A surface that mixes aliphatic and aromatic side chains with charged ones poses an awkward problem: a binder has to shield the greasy parts from water without burying a charge that has no partner. Here that surface is formed by the helices and loops of an ArnR1-like winged helix-turn-helix domain-containing protein from unclassified Nitrososphaerota.

The target sequence, which may be one domain of the protein, is: MNPRSRTDIAAQILQAASESITRTSAMYNAFVSYDQLKEYLTILTENGLLEYDRQLQTYRTTEKGLMFVRAYHDPEKHLVKMPQ

The starting design is an 82-residue minibinder: MELSEEEKEEIRRRVEEEARKLREQFRESAEYYKVSESILRKQLRKLDRLAEEVIETSRSPEEAVERLREYADILLIMIEIN

The predicted pose of the binder on its target:
């Protein structure tokens, strides 16, 4: 079994957060330490892939984040057919 | 509505100019983040395919460049976090 790349972990977080999740749930779904999670949440939020709801204390994947997940899973030749 | 040959040529020119800048940015990012040549090549191929897609399917140079930048940003983020 190969170690996960950082891109693999990012995609797992974004997939898990497609329907709003808490920080703790993201940690469990992505199998990362607290420090790693903090780093990914910062990077993903700063790049507009993830958004934080301060009132609910949850994270949700943005439209841009869903584009990331699709690009991550999509074989190279399928990227030619980008929707809108 | 059909685009004139002059309009199609302008779209291609603008997209190819932007794609050249993006390829340089991809290479610089890959060097900075120490990303393998294999990963960089895959991302560059995706960028080149995207460039042709937006040239063929966009109605204006502005639309084409905007679409190119939006998706290229995704590809660049993948380089940065890898």
């Amino acid at each position: 079994m190969n170690p996960r790349s950082r891109t693999d972990i990012a995609a797992q977080i974004l997939q898990a957060a497609s329907e709003s999740i808490t920080r703790t749930s993201a940690m469990y779904n992505a199998f990362v330490s607290y420090d790693q999670l903090k780093e990914y949440l910062t990077i993903l939020t700063e790049n507009g892939l993830l958004e934080y709801d301060r009132q609910l204390q949850t994270y949700r994947t943005t439209e841009k984040g869903l584009m990331f997940v699709r690009a991550y899973h999509d074989p190279e030749k399928h990227l030619v057919k980008m929707p809108q | 509505m059909e685009l004139s040959e002059e309009e199609k040529e302008e779209i291609r020119r603008r997209v190819e100019e932007e794609a050249r800048k993006l390829r340089e940015q991809f290479r610089e990012s890959a060097e900075y983040y120490k990303v393998s040549e294999s990963i960089l090549r895959k991302q560059l191929r995706k960028l080149d395919r995207l460039a042709e897609e937006v040239i063929e399917t966009s109605r204006s140079p502005e639309e084409a460049v905007e679409r190119l930048r939006e998706y290229a940003d995704i590809l660049l983020i993948m380089i940065e976090i890898n």

Every structure and every effect on binding described here is computed, and none is measured. In each round a script makes a mutation in the incumbent, the best design so far, and the two are compared.

Round 1 tries p.Lys42Arg, and predicted target engagement is comparable to the incumbent's. Position 42 lies in the binder's second helix, where neither lysine nor arginine makes a lasting contact with the target at this stage. The positive charge is conserved too, and the starting design stays.

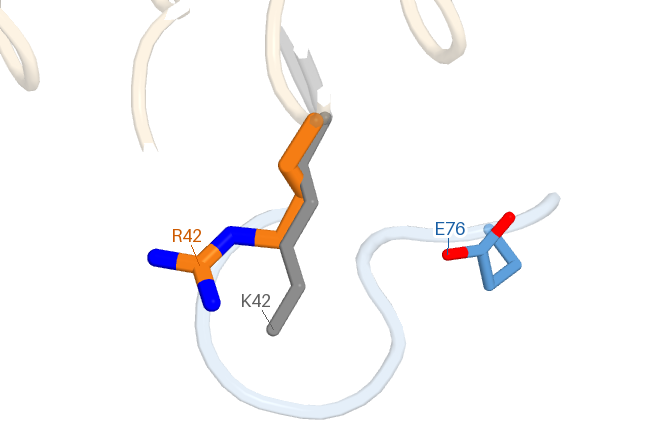
The p.Lys42Arg site near target Glu76, with the old side chain in gray, the new one in orange and the target in blue. The close-ups each come from a single predicted structure, whose polar contacts are dashed; the text counts only contacts that most of the models share.

In round 2, the p.Ile81Arg variant is predicted to perform far worse than the incumbent. Ile81, at the end of the binder's third helix, rests against target Ile43 and Phe68 and makes a backbone hydrogen bond to target Arg6. With arginine there is no reliable model of the complex, plausibly because a long, charged side chain suits that nonpolar patch poorly.

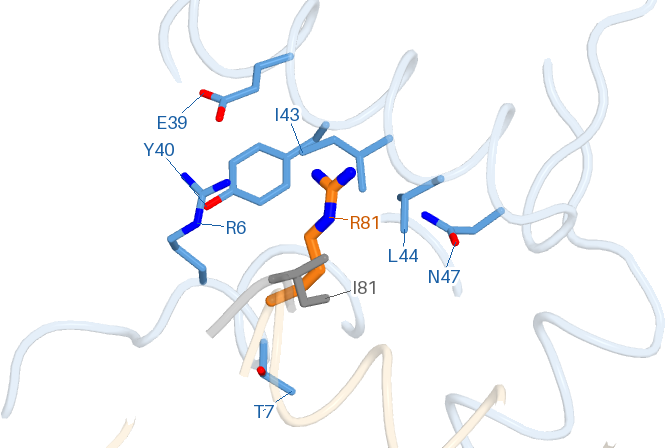
The p.Ile81Arg variant laid onto the earlier pose, with target residues including Arg6, Tyr40 and Ile43.

For round 3, the model suggests that p.Arg49Gln leaves recognition of the target about the same. The arginine, on the binder's second helix, lies against target Glu76, which glutamine only grazes. Giving up the charge and most of that contact seems to cost little, but the mutation is not kept.

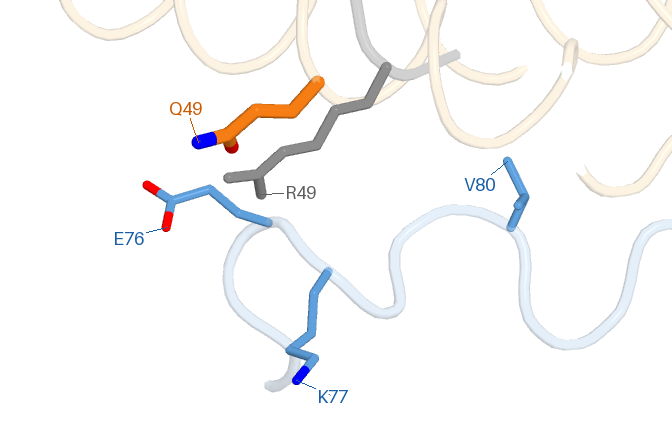
The p.Arg49Gln site with target Glu76, Lys77 and Val80.

Round 4 brings p.Glu53Ser, with computed engagement similar to the incumbent's. One turn further along the same helix, glutamate brushes target Val80 and Lys81, and serine brushes target Leu79 and Val80. Binder Lys46 also picks up a contact with target Pro75. These look like adjustments at the rim, and the incumbent stands.

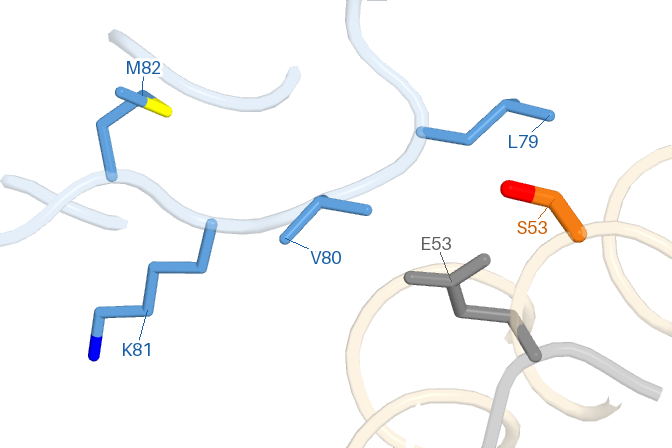
The p.Glu53Ser site beside target Leu79, Val80, Lys81 and Met82.

The p.Glu70Asp variant of round 5 performs worse than the incumbent in the calculation. Glu70, in the binder's third helix, leans on target Met67, whereas aspartate scarcely reaches it. Since the charge is unchanged, the missing methylene is the likely cause.

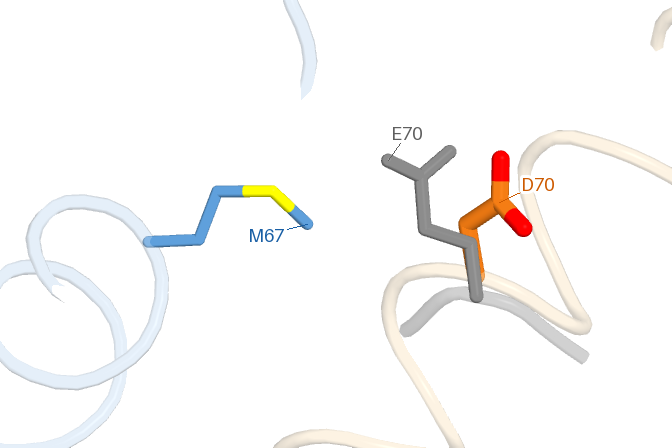
The p.Glu70Asp site with target Met67.

In round 6, modelling suggests that p.Ile74Trp severely hinders recognition. Binder Ile74 sits in the middle of the third helix's contact face, against target Lys64, Met67 and Phe68. The tryptophan variant cannot be placed with confidence. I suspect that the indole, though hydrophobic, is too large for the space.

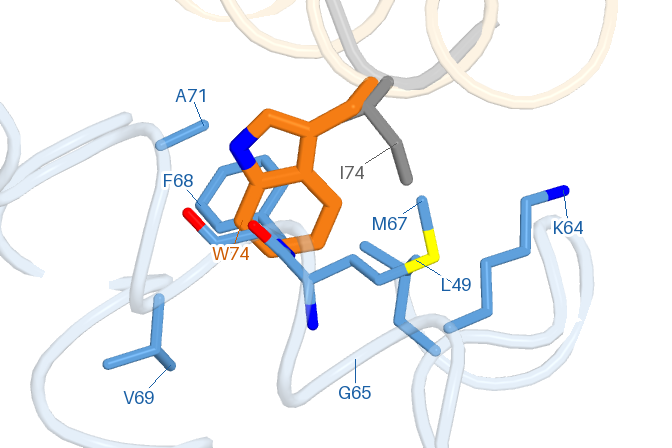
The p.Ile74Trp variant overlaid on the earlier pose, among target residues including Lys64, Met67 and Phe68.

With p.Met78Tyr in round 7, predicted engagement is reduced relative to the incumbent. Methionine, a turn further along the binder helix, fits against target Phe68, Ala71 and Tyr72. Tyrosine leaves the binding mode uncertain. A flexible thioether can probably adapt to those aromatic neighbours in a way that a rigid, hydroxyl-bearing ring cannot.

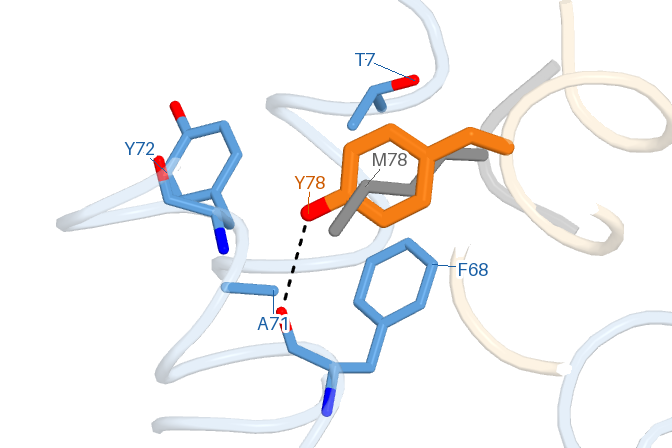
The p.Met78Tyr site with target Thr7, Phe68, Ala71 and Tyr72.

Round 8 tests p.Ile74Phe, which is expected to perform far worse than the incumbent. The isoleucine's contacts with target Lys64, Met67 and Phe68 again give way to an uncertain arrangement. Phenylalanine is smaller than tryptophan and has no polar atom in its ring, so the two results together suggest a site shaped for a compact aliphatic group.

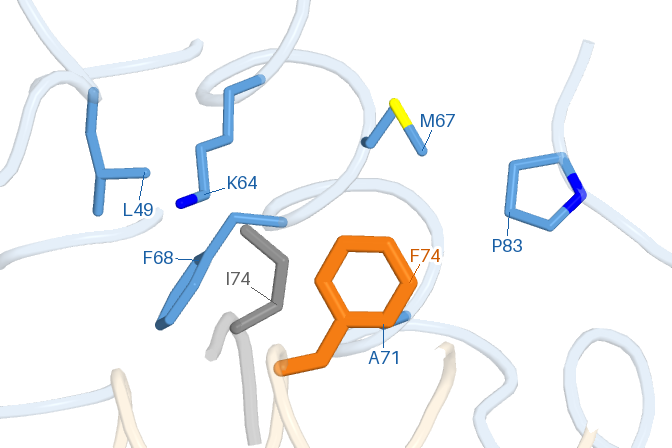
The p.Ile74Phe site with target residues including Leu49, Lys64, Met67 and Phe68.

For round 9, the model indicates that p.Asp73Thr greatly hinders recognition. Asp73, on the binder's third helix, forms a salt bridge with target Lys64, and the threonine variant yields no dependable complex. Loss of the charge pair is the simplest reading, although a beta-branched residue may also sit less comfortably in the helix.

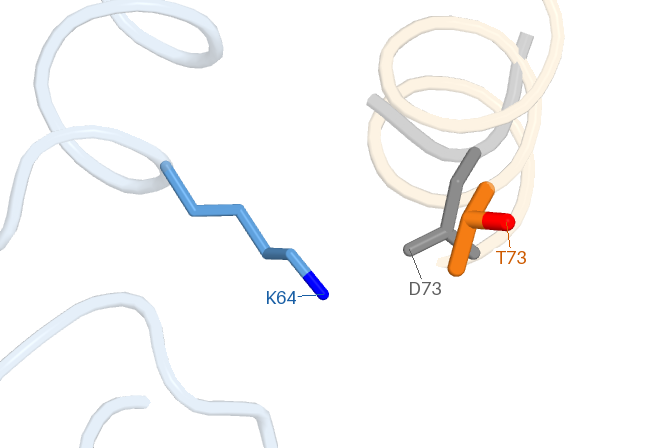
The p.Asp73Thr site with target Lys64.

Round 10 introduces p.Ile77Ala, and computed engagement falls below the incumbent's. On the same binder helix, isoleucine spans target Asn47, Leu49 and Phe68, while alanine keeps only the phenylalanine. Alanine is a good helix former, so the penalty probably comes from the surface that its methyl group leaves uncovered.

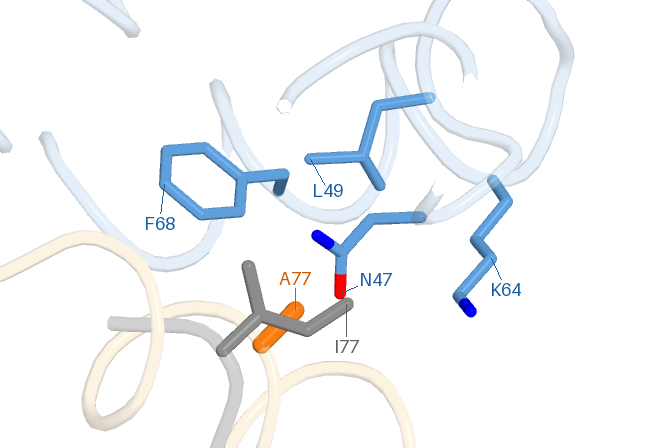
The p.Ile77Ala site with target Asn47, Leu49, Lys64 and Phe68.

In round 11, the p.Glu70Leu variant is predicted to fare worse than the incumbent. Leucine meets target Met67 just as glutamate does, and binder Leu50 gains a contact with target Val80. Leucine beside methionine looks chemically reasonable, and the contacts do not explain the loss.

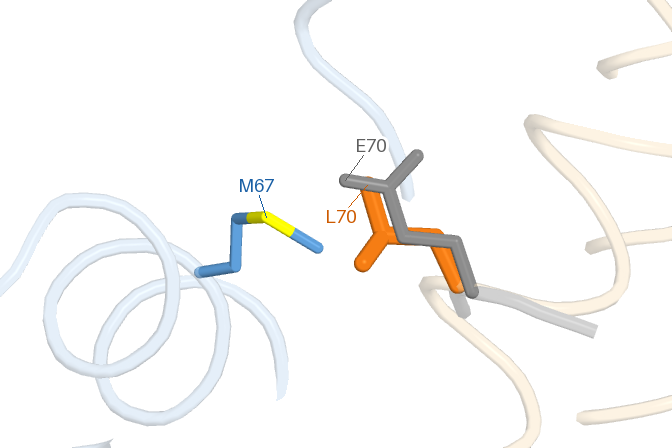
The p.Glu70Leu site with target Met67.

In round 12, the model suggests that p.Gln43Leu greatly enhances recognition, and the variant becomes the incumbent. Neither side chain at this position in the binder's second helix holds a contact with the target, so the effect is presumably indirect. Leucine favors helices and packs well between them, and it may steady the fold that presents the binding face. Subsequent variants are built on this design.

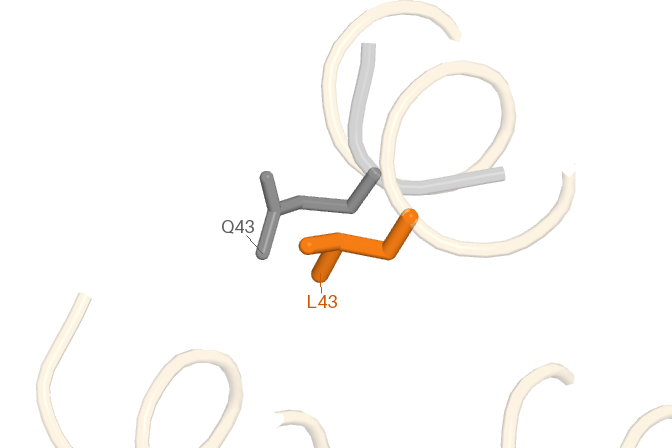
The p.Gln43Leu site, with no target residue near enough to be drawn.

Round 13 tries p.Ile77Tyr, and predicted engagement is sharply reduced relative to the new incumbent. Isoleucine still covers target Asn47, Leu49 and Phe68, but with tyrosine no trustworthy pose emerges. Taken with the alanine result, this suggests a size window, with a methyl group too small and a phenol too bulky.

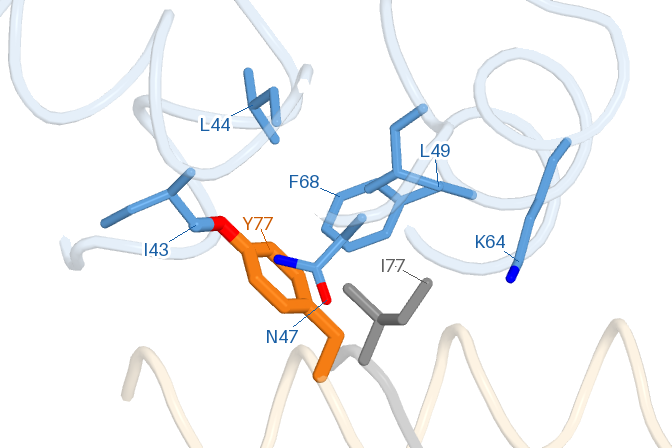
The p.Ile77Tyr site with target residues including Asn47, Leu49 and Phe68.

The p.Ile81Leu variant of round 14 performs worse than the incumbent in the model. Binder Ile81 now lies against target Arg6 and Ala10 as well as Ile43 and Phe68. Leucine retains the backbone hydrogen bond to target Arg6, but its packing is limited to target Ile43 and Phe68. The side chains are isomers, so the position of the branch appears to matter.

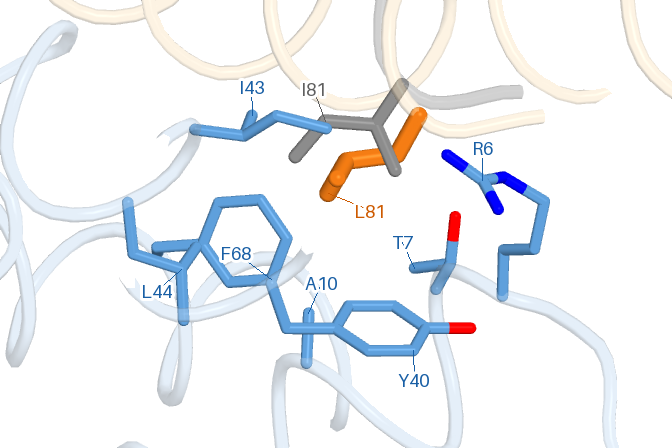
The p.Ile81Leu site with target residues including Arg6, Ala10, Ile43 and Phe68.

Round 15 repeats p.Glu70Leu, now in the binder carrying Leu43, and the calculation suggests that it strongly hinders recognition. Leucine keeps glutamate's contact with target Met67 and adds target Val80, while binder Tyr71 gains target Leu79. Again the contacts fail to account for the result. The glutamate may offer a combination of reach and charge that neither aspartate nor leucine can match.

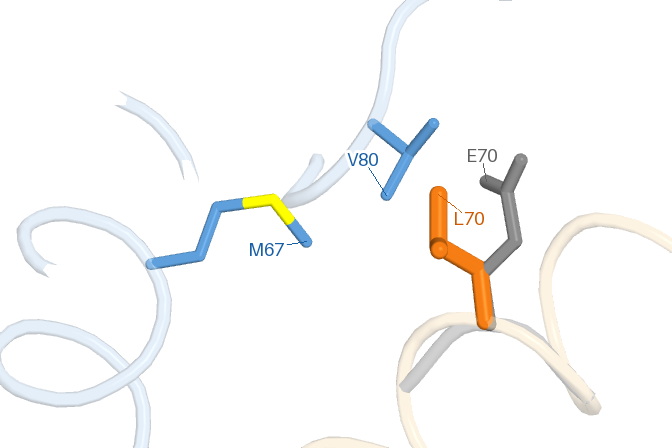
The p.Glu70Leu site with target Met67 and Val80, the old binder laid onto the new pose.

With p.Leu43Asn in round 16, modelled engagement is reduced relative to the incumbent. Asparagine, like leucine, has no persistent target contact, yet the interface shifts. Binder Ile81 loses its packing against target Arg6, binder Tyr71 meets target Leu79, and binder Asn82 gains a hydrogen bond to target Thr7. Asparagine is polar and a poor helix former, which fits the idea that leucine supports the binder's own fold.

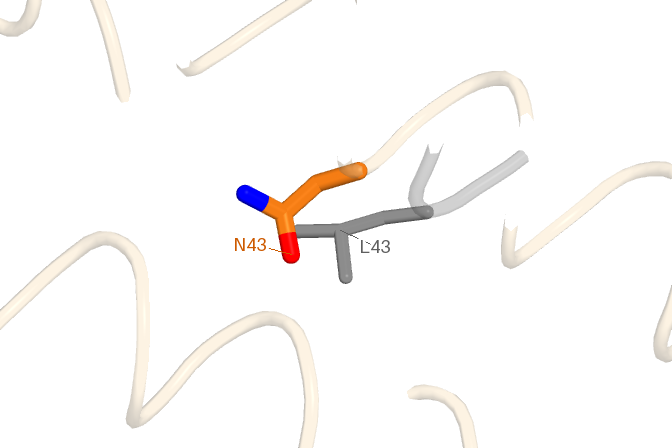
The p.Leu43Asn site, with no target residue within drawing range.

In round 17, the p.Asp73Glu variant is predicted to perform better than the incumbent, and it takes over. Glutamate preserves the salt bridge to target Lys64 and also nestles against that residue, while binder Tyr71 gains a hydrogen bond to target Asp74. Set beside the threonine result, this suggests that the charge matters and that an extra methylene presents it more favorably.

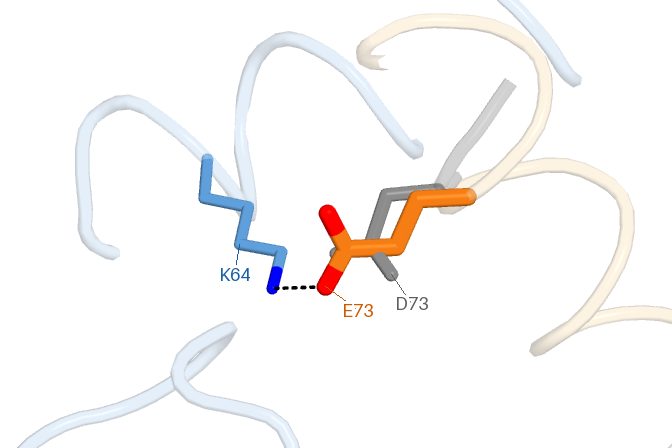
The p.Asp73Glu site with target Lys64.

The best design overall is p.Gln43Leu/p.Asp73Glu, predicted to be far better than the start and modelled with a confident interface. Its sequence is: MELSEEEKEEIRRRVEEEARKLREQFRESAEYYKVSESILRKLLRKLDRLAEEVIETSRSPEEAVERLREYAEILLIMIEIN

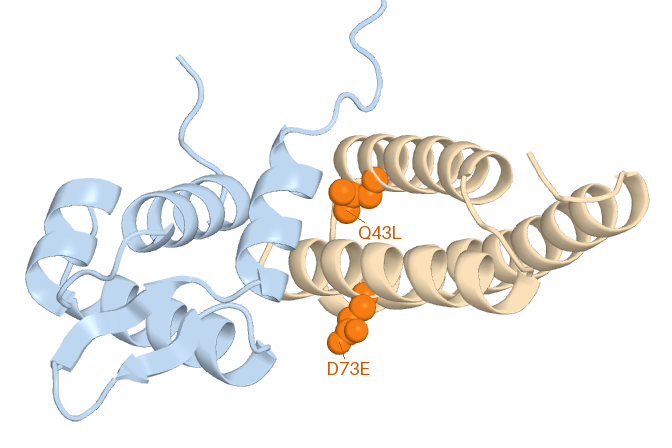
The whole final complex, with the target in pale blue, the binder in pale orange and the p.Gln43Leu/p.Asp73Glu side chains as orange spheres.

What the predictions favor against this target is a helix with a closely fitted hydrophobic stripe. Binder Ile74, Ile77, Met78 and Ile81 all converge on target Phe68, and Ile81 adds the backbone hydrogen bond to target Arg6. Medium-sized, nonaromatic side chains suit this stripe. The changes to avoid are aromatic rings at binder positions 74, 77 and 78, alanine at 77, and arginine or even leucine at 81.

Beside the stripe, the models prefer glutamate at binder position 73, paired with target Lys64, and at position 70, against target Met67. Aspartate does less well at both, as do the uncharged residues tried. In the final model the binder's second helix also lays Lys42, Arg45, Lys46 and Arg49 along the acidic target loop around Asp74 and Glu76, although mutations at 42 and 49 make little difference in the starting design. Away from the interface, binder position 43 favors leucine over glutamine or asparagine, probably because a hydrophobic helix former helps hold the binding face in place.